Student: The target is a YlxR family protein from Propionibacteriaceae, possibly just one domain of it, and the binder is a 76-residue minibinder. Here are the two chains I start from.
Target: MPTRTCVGCRVAAEQDELTRIVVSDGVFIVDAARRLPGRGAYVHPGCVAQAIRSRGVQRTLKVAAVPSDQLDELLRGLAAGSAV
Starting binder: PTLREDLRRSIRQIRRLVEKRPPDVVINYVAMLIRMIIRRGREAGASAETVEAVVIELIKSAYKLLAEKARREAQQ

Structure prediction before any mutation:
Amino acid sequence: MPTRTCVGCRVAAEQDELTRIVVSDGVFIVDAARRLPGRGAYVHPGCVAQAIRSRGVQRTLKVAAVPSDQLDELLRGLAAGSAV
Amino acid sequence: PTLREDLRRSIRQIRRLVEKRPPDVVINYVAMLIRMIIRRGREAGASAETVEAVVIELIKSAYKLLAEKARREAQQ
Repeated sequence: MPTRTCVGCRVAAEQDELTRIVVSDGVFIVDAARRLPGRGAYVHPGCVAQAIRSRGVQRTLKVAAVPSDQLDELLRGLAAGSAV
Repeated sequence: PTLREDLRRSIRQIRRLVEKRPPDVVINYVAMLIRMIIRRGREAGASAETVEAVVIELIKSAYKLLAEKARREAQQ
């Protein structure tokens, strides 16, 4: 199982402990099957607050590091559920 | 932006995703949009009836787009 670094806590973890997020047609989406093309950002469901504060998803995906209501709502949904 | 503007934008984005992504990805995106519409409606003081109408229309539009794509693929 590959390891990835969580964009929130910056600690390496096995990929299946993390949620993969990608950009598709200008919006952020969850890649639950980990099969979508492109660069991925990985985050623990428990590290959502840190990921929002740091803009780690935007920086990892090489998009503007500005607030995104859509992304923040996506991330809060991960914290409410343990998995996507 | 109003909830109706959010709805129009959301339908446009769903249409693009339906053409490029599998249905489970589209369904997960719609679920996020529902949560966002409910939260924005609460923050704007919109009535429950107004929020419900927007959410129902979003679901119907998403289903129609997914069903249309499935029919096209079955004809190929």
Which part of the target matters here?

Tutor: The site combines two strands, running through Ser24 and from Val27 to Val30, with nearby loop residues Asp25, Arg35 and Leu36, and a helix that offers Asp69, Gln70, Glu73, Leu74, Arg76 and Gly77. So it has a greasy patch beside a largely acidic helix face. The binder is three helices joined by loops. Both the structures and the outcomes are computed, so read every effect on binding as a prediction, not a measurement. The starting binder is the first reference, and the model can't place it on the target with any confidence.

Student: The first mutant carries tyrosine 29 to leucine, in the binder's second helix. What happens when an aromatic ring with a hydroxyl becomes a plain greasy chain?

Tutor: The mutant is inferior by the score, so the reference keeps Tyr29. Neither version has a trustworthy pose, so no contact explains the drop. Leucine gives up both the ring and the polar group, but whether either matters can't be read here.

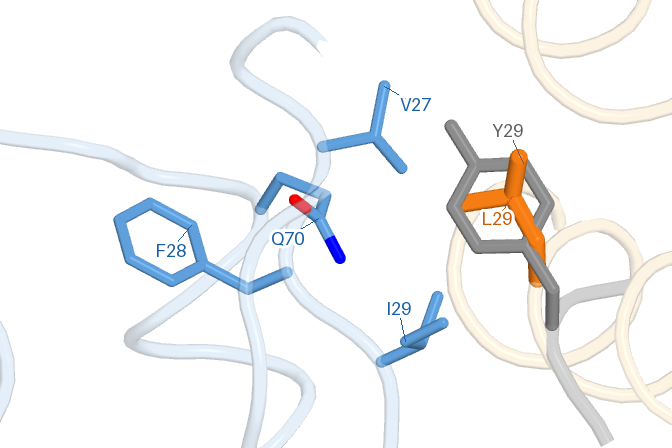
Close-up of tyrosine 29 to leucine, with the old side chain in gray, the new one in orange and the target's Val27, Phe28, Ile29 and Gln70 in blue. Only one of the repeated predictions is pictured each time, with dashes for its possible hydrogen bonds; some don't hold up in repeat predictions, and the text doesn't count them.

Student: Next come two edits together: leucine 17 to isoleucine in the first helix and asparagine 28 to serine in the second. Both look mild to me.

Tutor: Mild or not, the pair is inferior by the score, and the starting binder remains the reference. Again there is no reliable pose before or after, so the contacts are silent, and nothing separates one edit from the other.

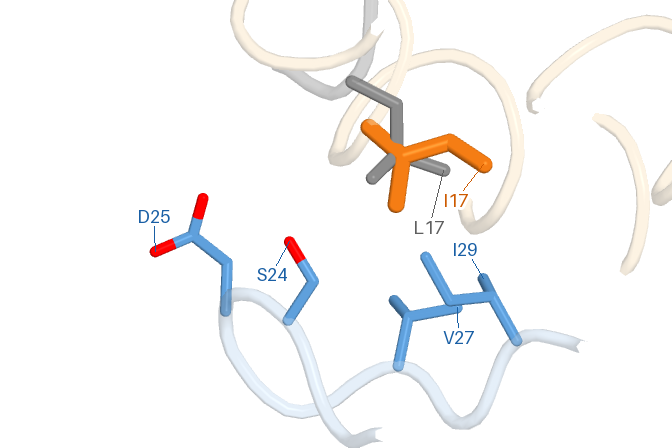
Close-up of leucine 17 to isoleucine, with the target's Ser24, Asp25, Val27 and Ile29.

Student: Another mutant changes two second-helix arginines: arginine 35 to tyrosine and arginine 39 to histidine. How does it fare?

Tutor: By the score it is inferior, and it is set aside. Both edits trade away a firm positive charge, which could hurt beside an acidic helix, but without a dependable pose that stays a guess.

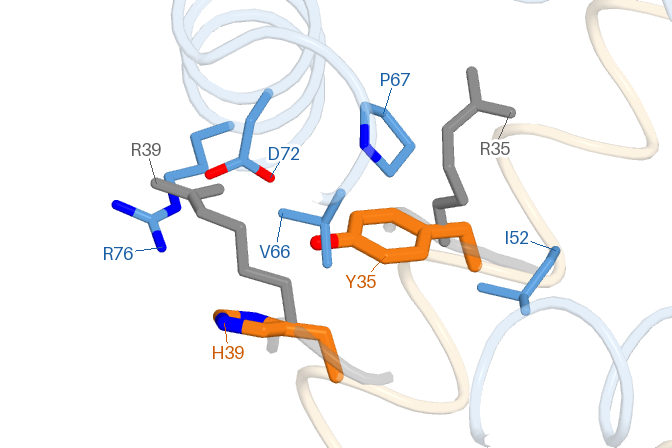
Close-up of arginine 35 to tyrosine and arginine 39 to histidine, the old binder laid onto the new pose, with the target's Ile52, Val66, Pro67, Asp72 and Arg76.

Student: Now a single edit, arginine 21 to leucine, in the loop between the first two helices. What does losing that charge do?

Tutor: This mutant is far superior by the score and becomes the reference. Arg21 had no readable contacts, whereas Leu21 is modelled against the target's Ser24, Ile29 and Leu36. A likely reason is that a greasy side chain suits the mostly nonpolar surface there better than a charged one.

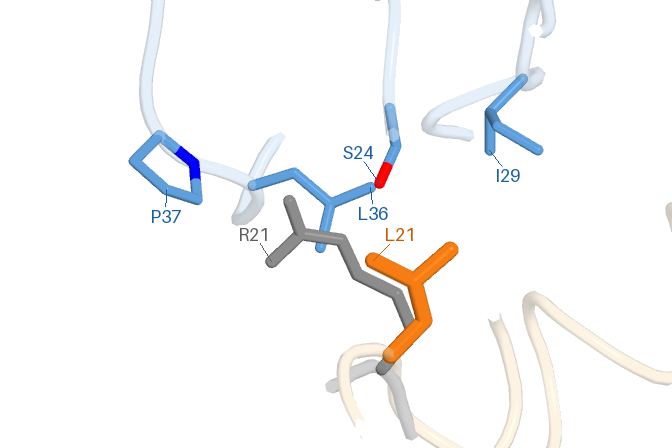
Close-up of arginine 21 to leucine, with the target's Ser24, Ile29, Leu36 and Pro37.

Student: With Leu21 in place, arginine 35 to serine is tried. What was Arg35 doing?

Tutor: The edit leaves the design far inferior by the score, so Arg35 stays. In the reference, Arg35 lies against the target's Glu73 and forms a salt bridge with it. The serine mutant has no confident placement. Serine is short and uncharged, so it probably can't replace that bridge; tyrosine, tried here earlier alongside another edit, lacks the charge too.

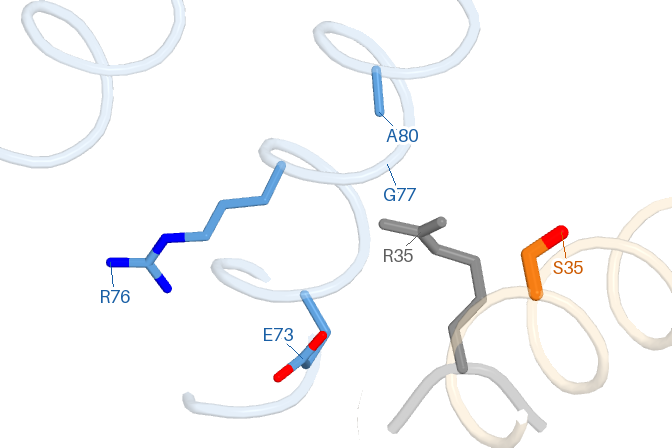
Close-up of arginine 35 to serine, with the target's Glu73, Arg76, Gly77 and Ala80.

Student: The following mutant pairs arginine 40 to lysine with alanine 44 to glycine, both in the second helix. One keeps its charge and the other is tiny. Does anything change?

Tutor: Quite a lot: the pair is far superior by the score, and both edits are carried forward. Yet the edited positions barely explain it. Lys40 keeps the salt bridge that Arg40 made with the target's Asp69, and residue 44 has no steady contact either way. The new contacts lie elsewhere, with the binder's Leu33 against Gln70 and its Arg39 against Glu73 and Arg76. Which edit deserves the credit is unresolved.

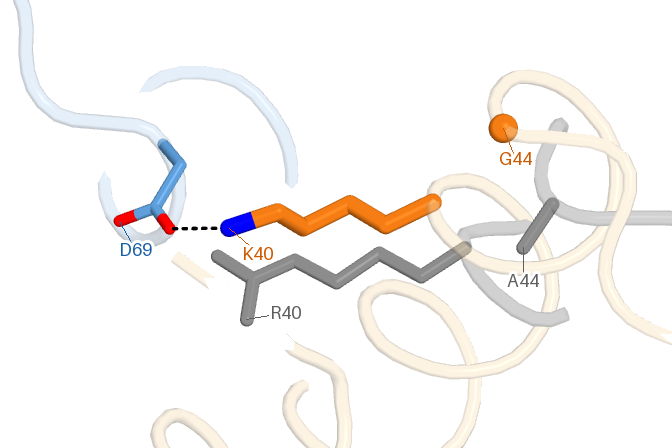
Close-up of arginine 40 to lysine and alanine 44 to glycine, with the target's Asp69.

Student: On that new reference, arginine 42 to leucine in the second helix is combined with leucine 65 to tyrosine in the third. Do these residues reach the target?

Tutor: The combination is far inferior by the score and is dropped, though neither position holds a steady target contact before or after. The losses are indirect: the binder's Gln13 and Tyr29 no longer hydrogen-bond to the target's Gln70, and Leu33 leaves it, while Tyr29 now only rests against it. Why distant edits do this, the contacts don't say.

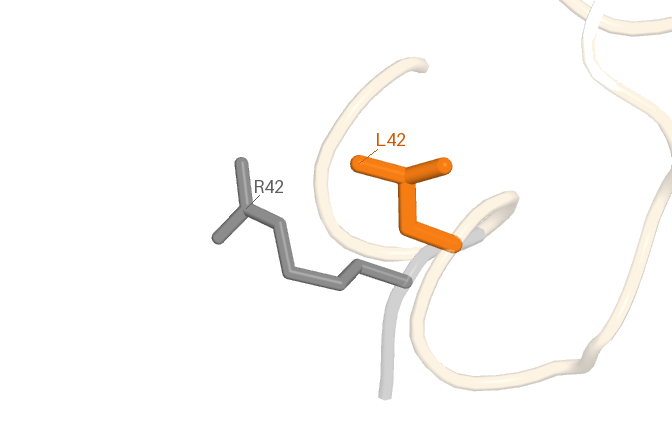
Close-up of arginine 42 to leucine, with no target residue close enough to be drawn.

Student: Leucine 65 to tyrosine returns, this time with arginine 8 to glutamate in the first helix. Is the result different?

Tutor: No, it is far inferior by the score once more, and the reference stands. Residues 8 and 65 don't touch the target steadily, but hydrogen bonds from the binder's Gln13 to Gln70 and from Arg16 to the backbone of Asp25 disappear, as does Leu21's contact with Ser24. Tyr65 is common to both failed pairs, which invites suspicion, but it is never tested alone.

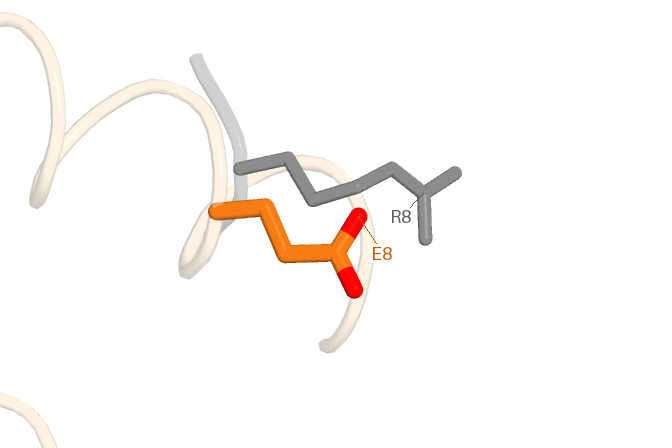
Close-up of arginine 8 to glutamate, with no target residue close enough to be drawn.

Student: What about alanine 53 to arginine, a big charged side chain added to the third helix?

Tutor: It is about level with the reference by the score, so it isn't adopted. Neither Ala53 nor Arg53 has a steady contact with the target, which fits an edit facing away from the interface.

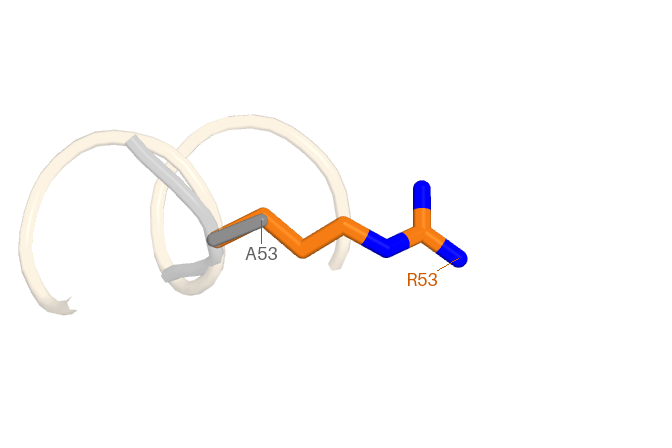
Close-up of alanine 53 to arginine, with no target residue close enough to be drawn.

Student: Position 17 comes up again, now as leucine 17 to glycine on its own. What does the side chain contribute?

Tutor: Without it, the mutant is far inferior by the score, and Leu17 is kept. In the reference, Leu17 sits against the target's Ser24 and Val27; the glycine mutant has no confident pose. Glycine has no side chain to cover that patch, which is the probable reason.

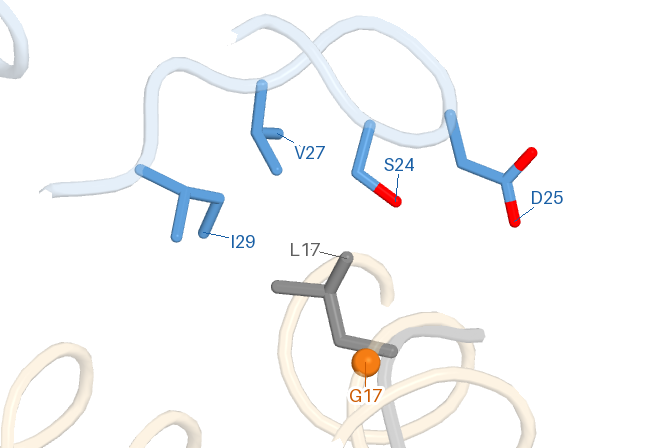
Close-up of leucine 17 to glycine, the mutant laid onto the earlier design's pose, with the target's Ser24, Asp25, Val27 and Ile29.

Student: Then aspartate 6 to glycine in the first helix joins leucine 21 to isoleucine in the loop. Asp6 is near the target's Asp69, so might removing it help?

Tutor: Together they are far inferior by the score, and neither is kept. Gly6 does remove a like-charge pairing, but any relief doesn't rescue the design. Ile21 still meets the target's Ile29 and Leu36 but loses Ser24. Elsewhere, Gln13 and Tyr29 lose their hydrogen bonds to Gln70, and Pro22 leaves Arg35. The two edits' shares can't be separated.

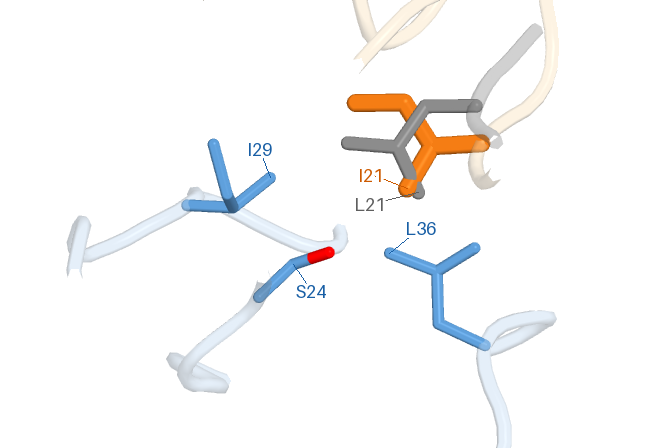
Close-up of leucine 21 to isoleucine, with the target's Ser24, Ile29 and Leu36.

Student: Tyrosine 29 to phenylalanine looks like a neat test of the hydroxyl, but it comes with valine 18 to alanine in the first helix. What is the result?

Tutor: The mutant is inferior by the score, and the reference is unchanged. Phe29 keeps the contacts with the target's Val27 and Ile29 but loses the hydrogen bond to Gln70, since it has no hydroxyl. That plausibly contributes. Residue 18 has no steady contact in either form, but its edit isn't tested separately, and Leu21 also loses Ser24.

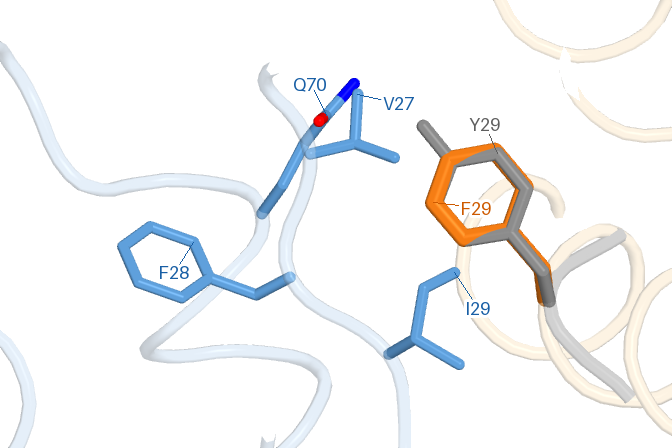
Close-up of tyrosine 29 to phenylalanine, with the target's Val27, Phe28, Ile29 and Gln70.

Student: Next, methionine 36 to tryptophan and lysine 40 to arginine, both in the second helix. Could a larger side chain cover more?

Tutor: The prediction says otherwise: this mutant is far inferior by the score and goes no further. Met36 had rested against the target's Asp69, Gln70 and Glu73, with Lys40 bridging to Asp69; now no confident pose remains. Arginine can make that bridge, as it did in the earlier reference, so tryptophan's bulk is the likelier problem, though the pair leaves this unproven.

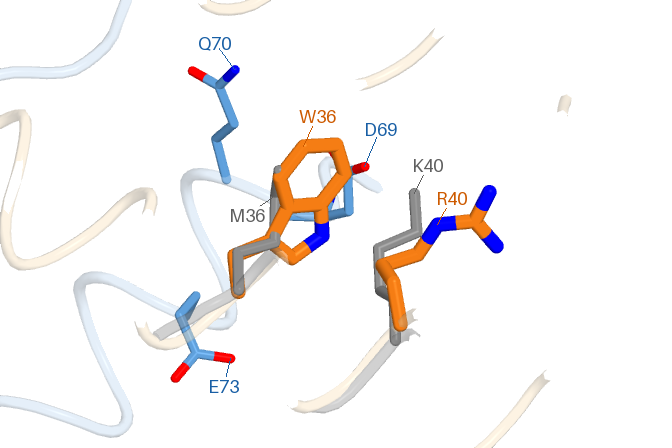
Close-up of methionine 36 to tryptophan and lysine 40 to arginine, the mutant laid onto the earlier design's pose, with the target's Asp69, Gln70 and Glu73.

Student: Now alanine 46 to valine, in the loop after the second helix, with serine 61 to alanine in the third helix. Neither seems to be near the target.

Tutor: Even so, the pair is far inferior by the score and is rejected. Neither position has a steady target contact before or after, so the interface offers no explanation.

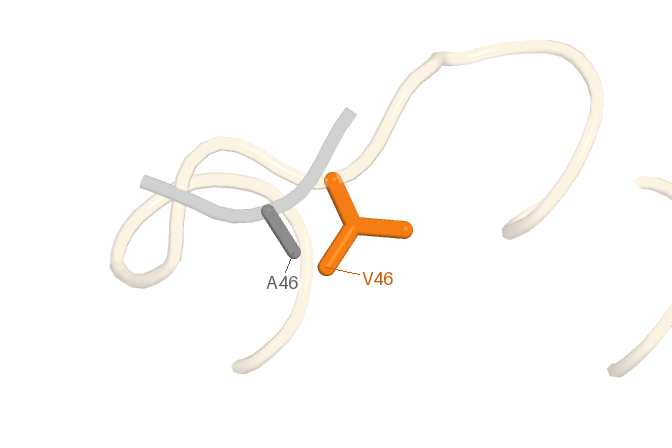
Close-up of alanine 46 to valine, with no target residue close enough to be drawn.

Student: Tyrosine 29 to valine is then joined by arginine 39 to glutamate, both in the second helix. What is at stake?

Tutor: The double edit is far inferior by the score, and the reference holds. Tyr29 had covered the target's Val27 and Ile29 and hydrogen-bonded to Gln70, while Arg39 bridged to Glu73, despite sitting near the like-charged Arg76. No confident pose survives. Glutamate would put a negative charge where a positive one met Glu73, a likely part of the trouble, but the blame can't be divided.

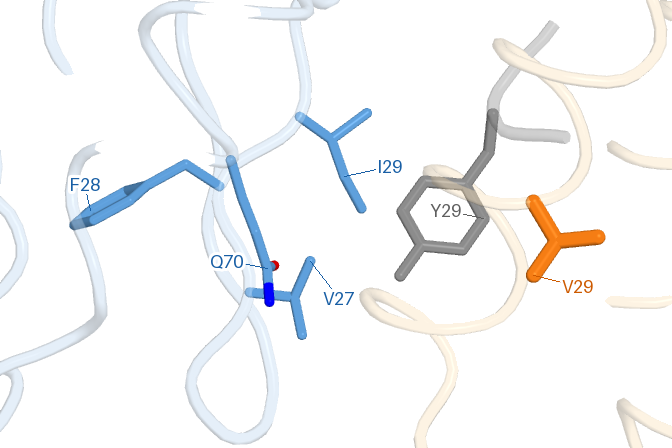
Close-up of tyrosine 29 to valine, with the target's Val27, Phe28, Ile29 and Gln70.

Student: And alanine 46 to valine by itself?

Tutor: Alone, it is inferior by the score, by a smaller margin than when paired with the serine 61 edit, and Ala46 stays. There is still no steady target contact at this position, so the cause remains unexplained.

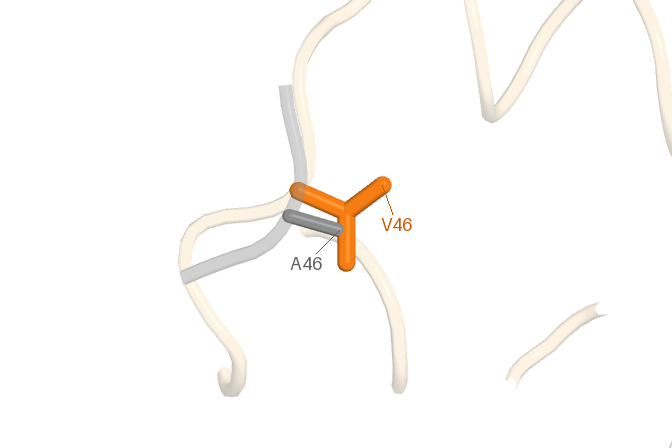
Close-up of alanine 46 to valine made alone, with no target residue close enough to be drawn.

Student: So which design stands as the overall best?

Tutor: The one with arginine 21 to leucine, arginine 40 to lysine and alanine 44 to glycine. It is far superior to the starting binder by the score, and its modelled interface is confident.
Best binder: PTLREDLRRSIRQIRRLVEKLPPDVVINYVAMLIRMIIRKGREGGASAETVEAVVIELIKSAYKLLAEKARREAQQ

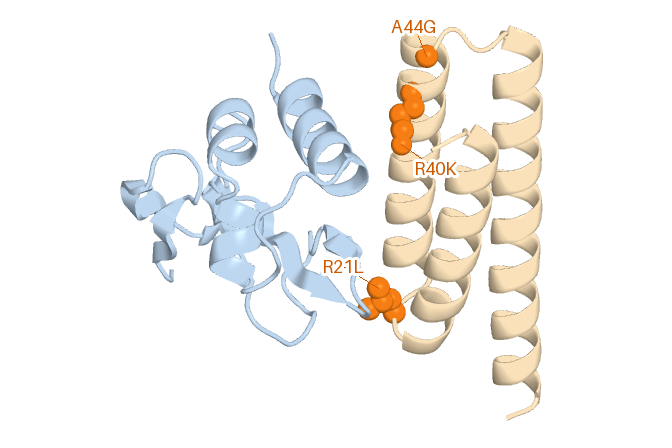
The whole final complex, with the target in pale blue, the binder in pale orange and the side chains that differ from the start as orange spheres.

Student: What, then, does this target want from a binder?

Tutor: The predictions favor greasy side chains over the strand patch: leucine at 17 and 21, where glycine at 17 fails alone and isoleucine at either position fares worse only in company. At 29 they favor tyrosine, which pairs a ring over Val27 and Ile29 with a hydrogen bond to Gln70; leucine alone is inferior, and phenylalanine and valine do no better within pairs.

Facing the acidic helix, they favor positive charge. Arg35 has the clearest support, as serine alone is far inferior. Arg39 bridges to Glu73 as well, though its replacements are only tested in pairs. At 40, lysine and arginine both reach Asp69. Met36 fits between these charges, and tryptophan there looks risky.

Avoid, then, removing the side chain at 17, losing the charge at 35, or putting a charged residue at 21. Don't assume that positions away from the interface are free, either: arginine at 53 is tolerated, yet valine at 46 is inferior for reasons the contacts don't show.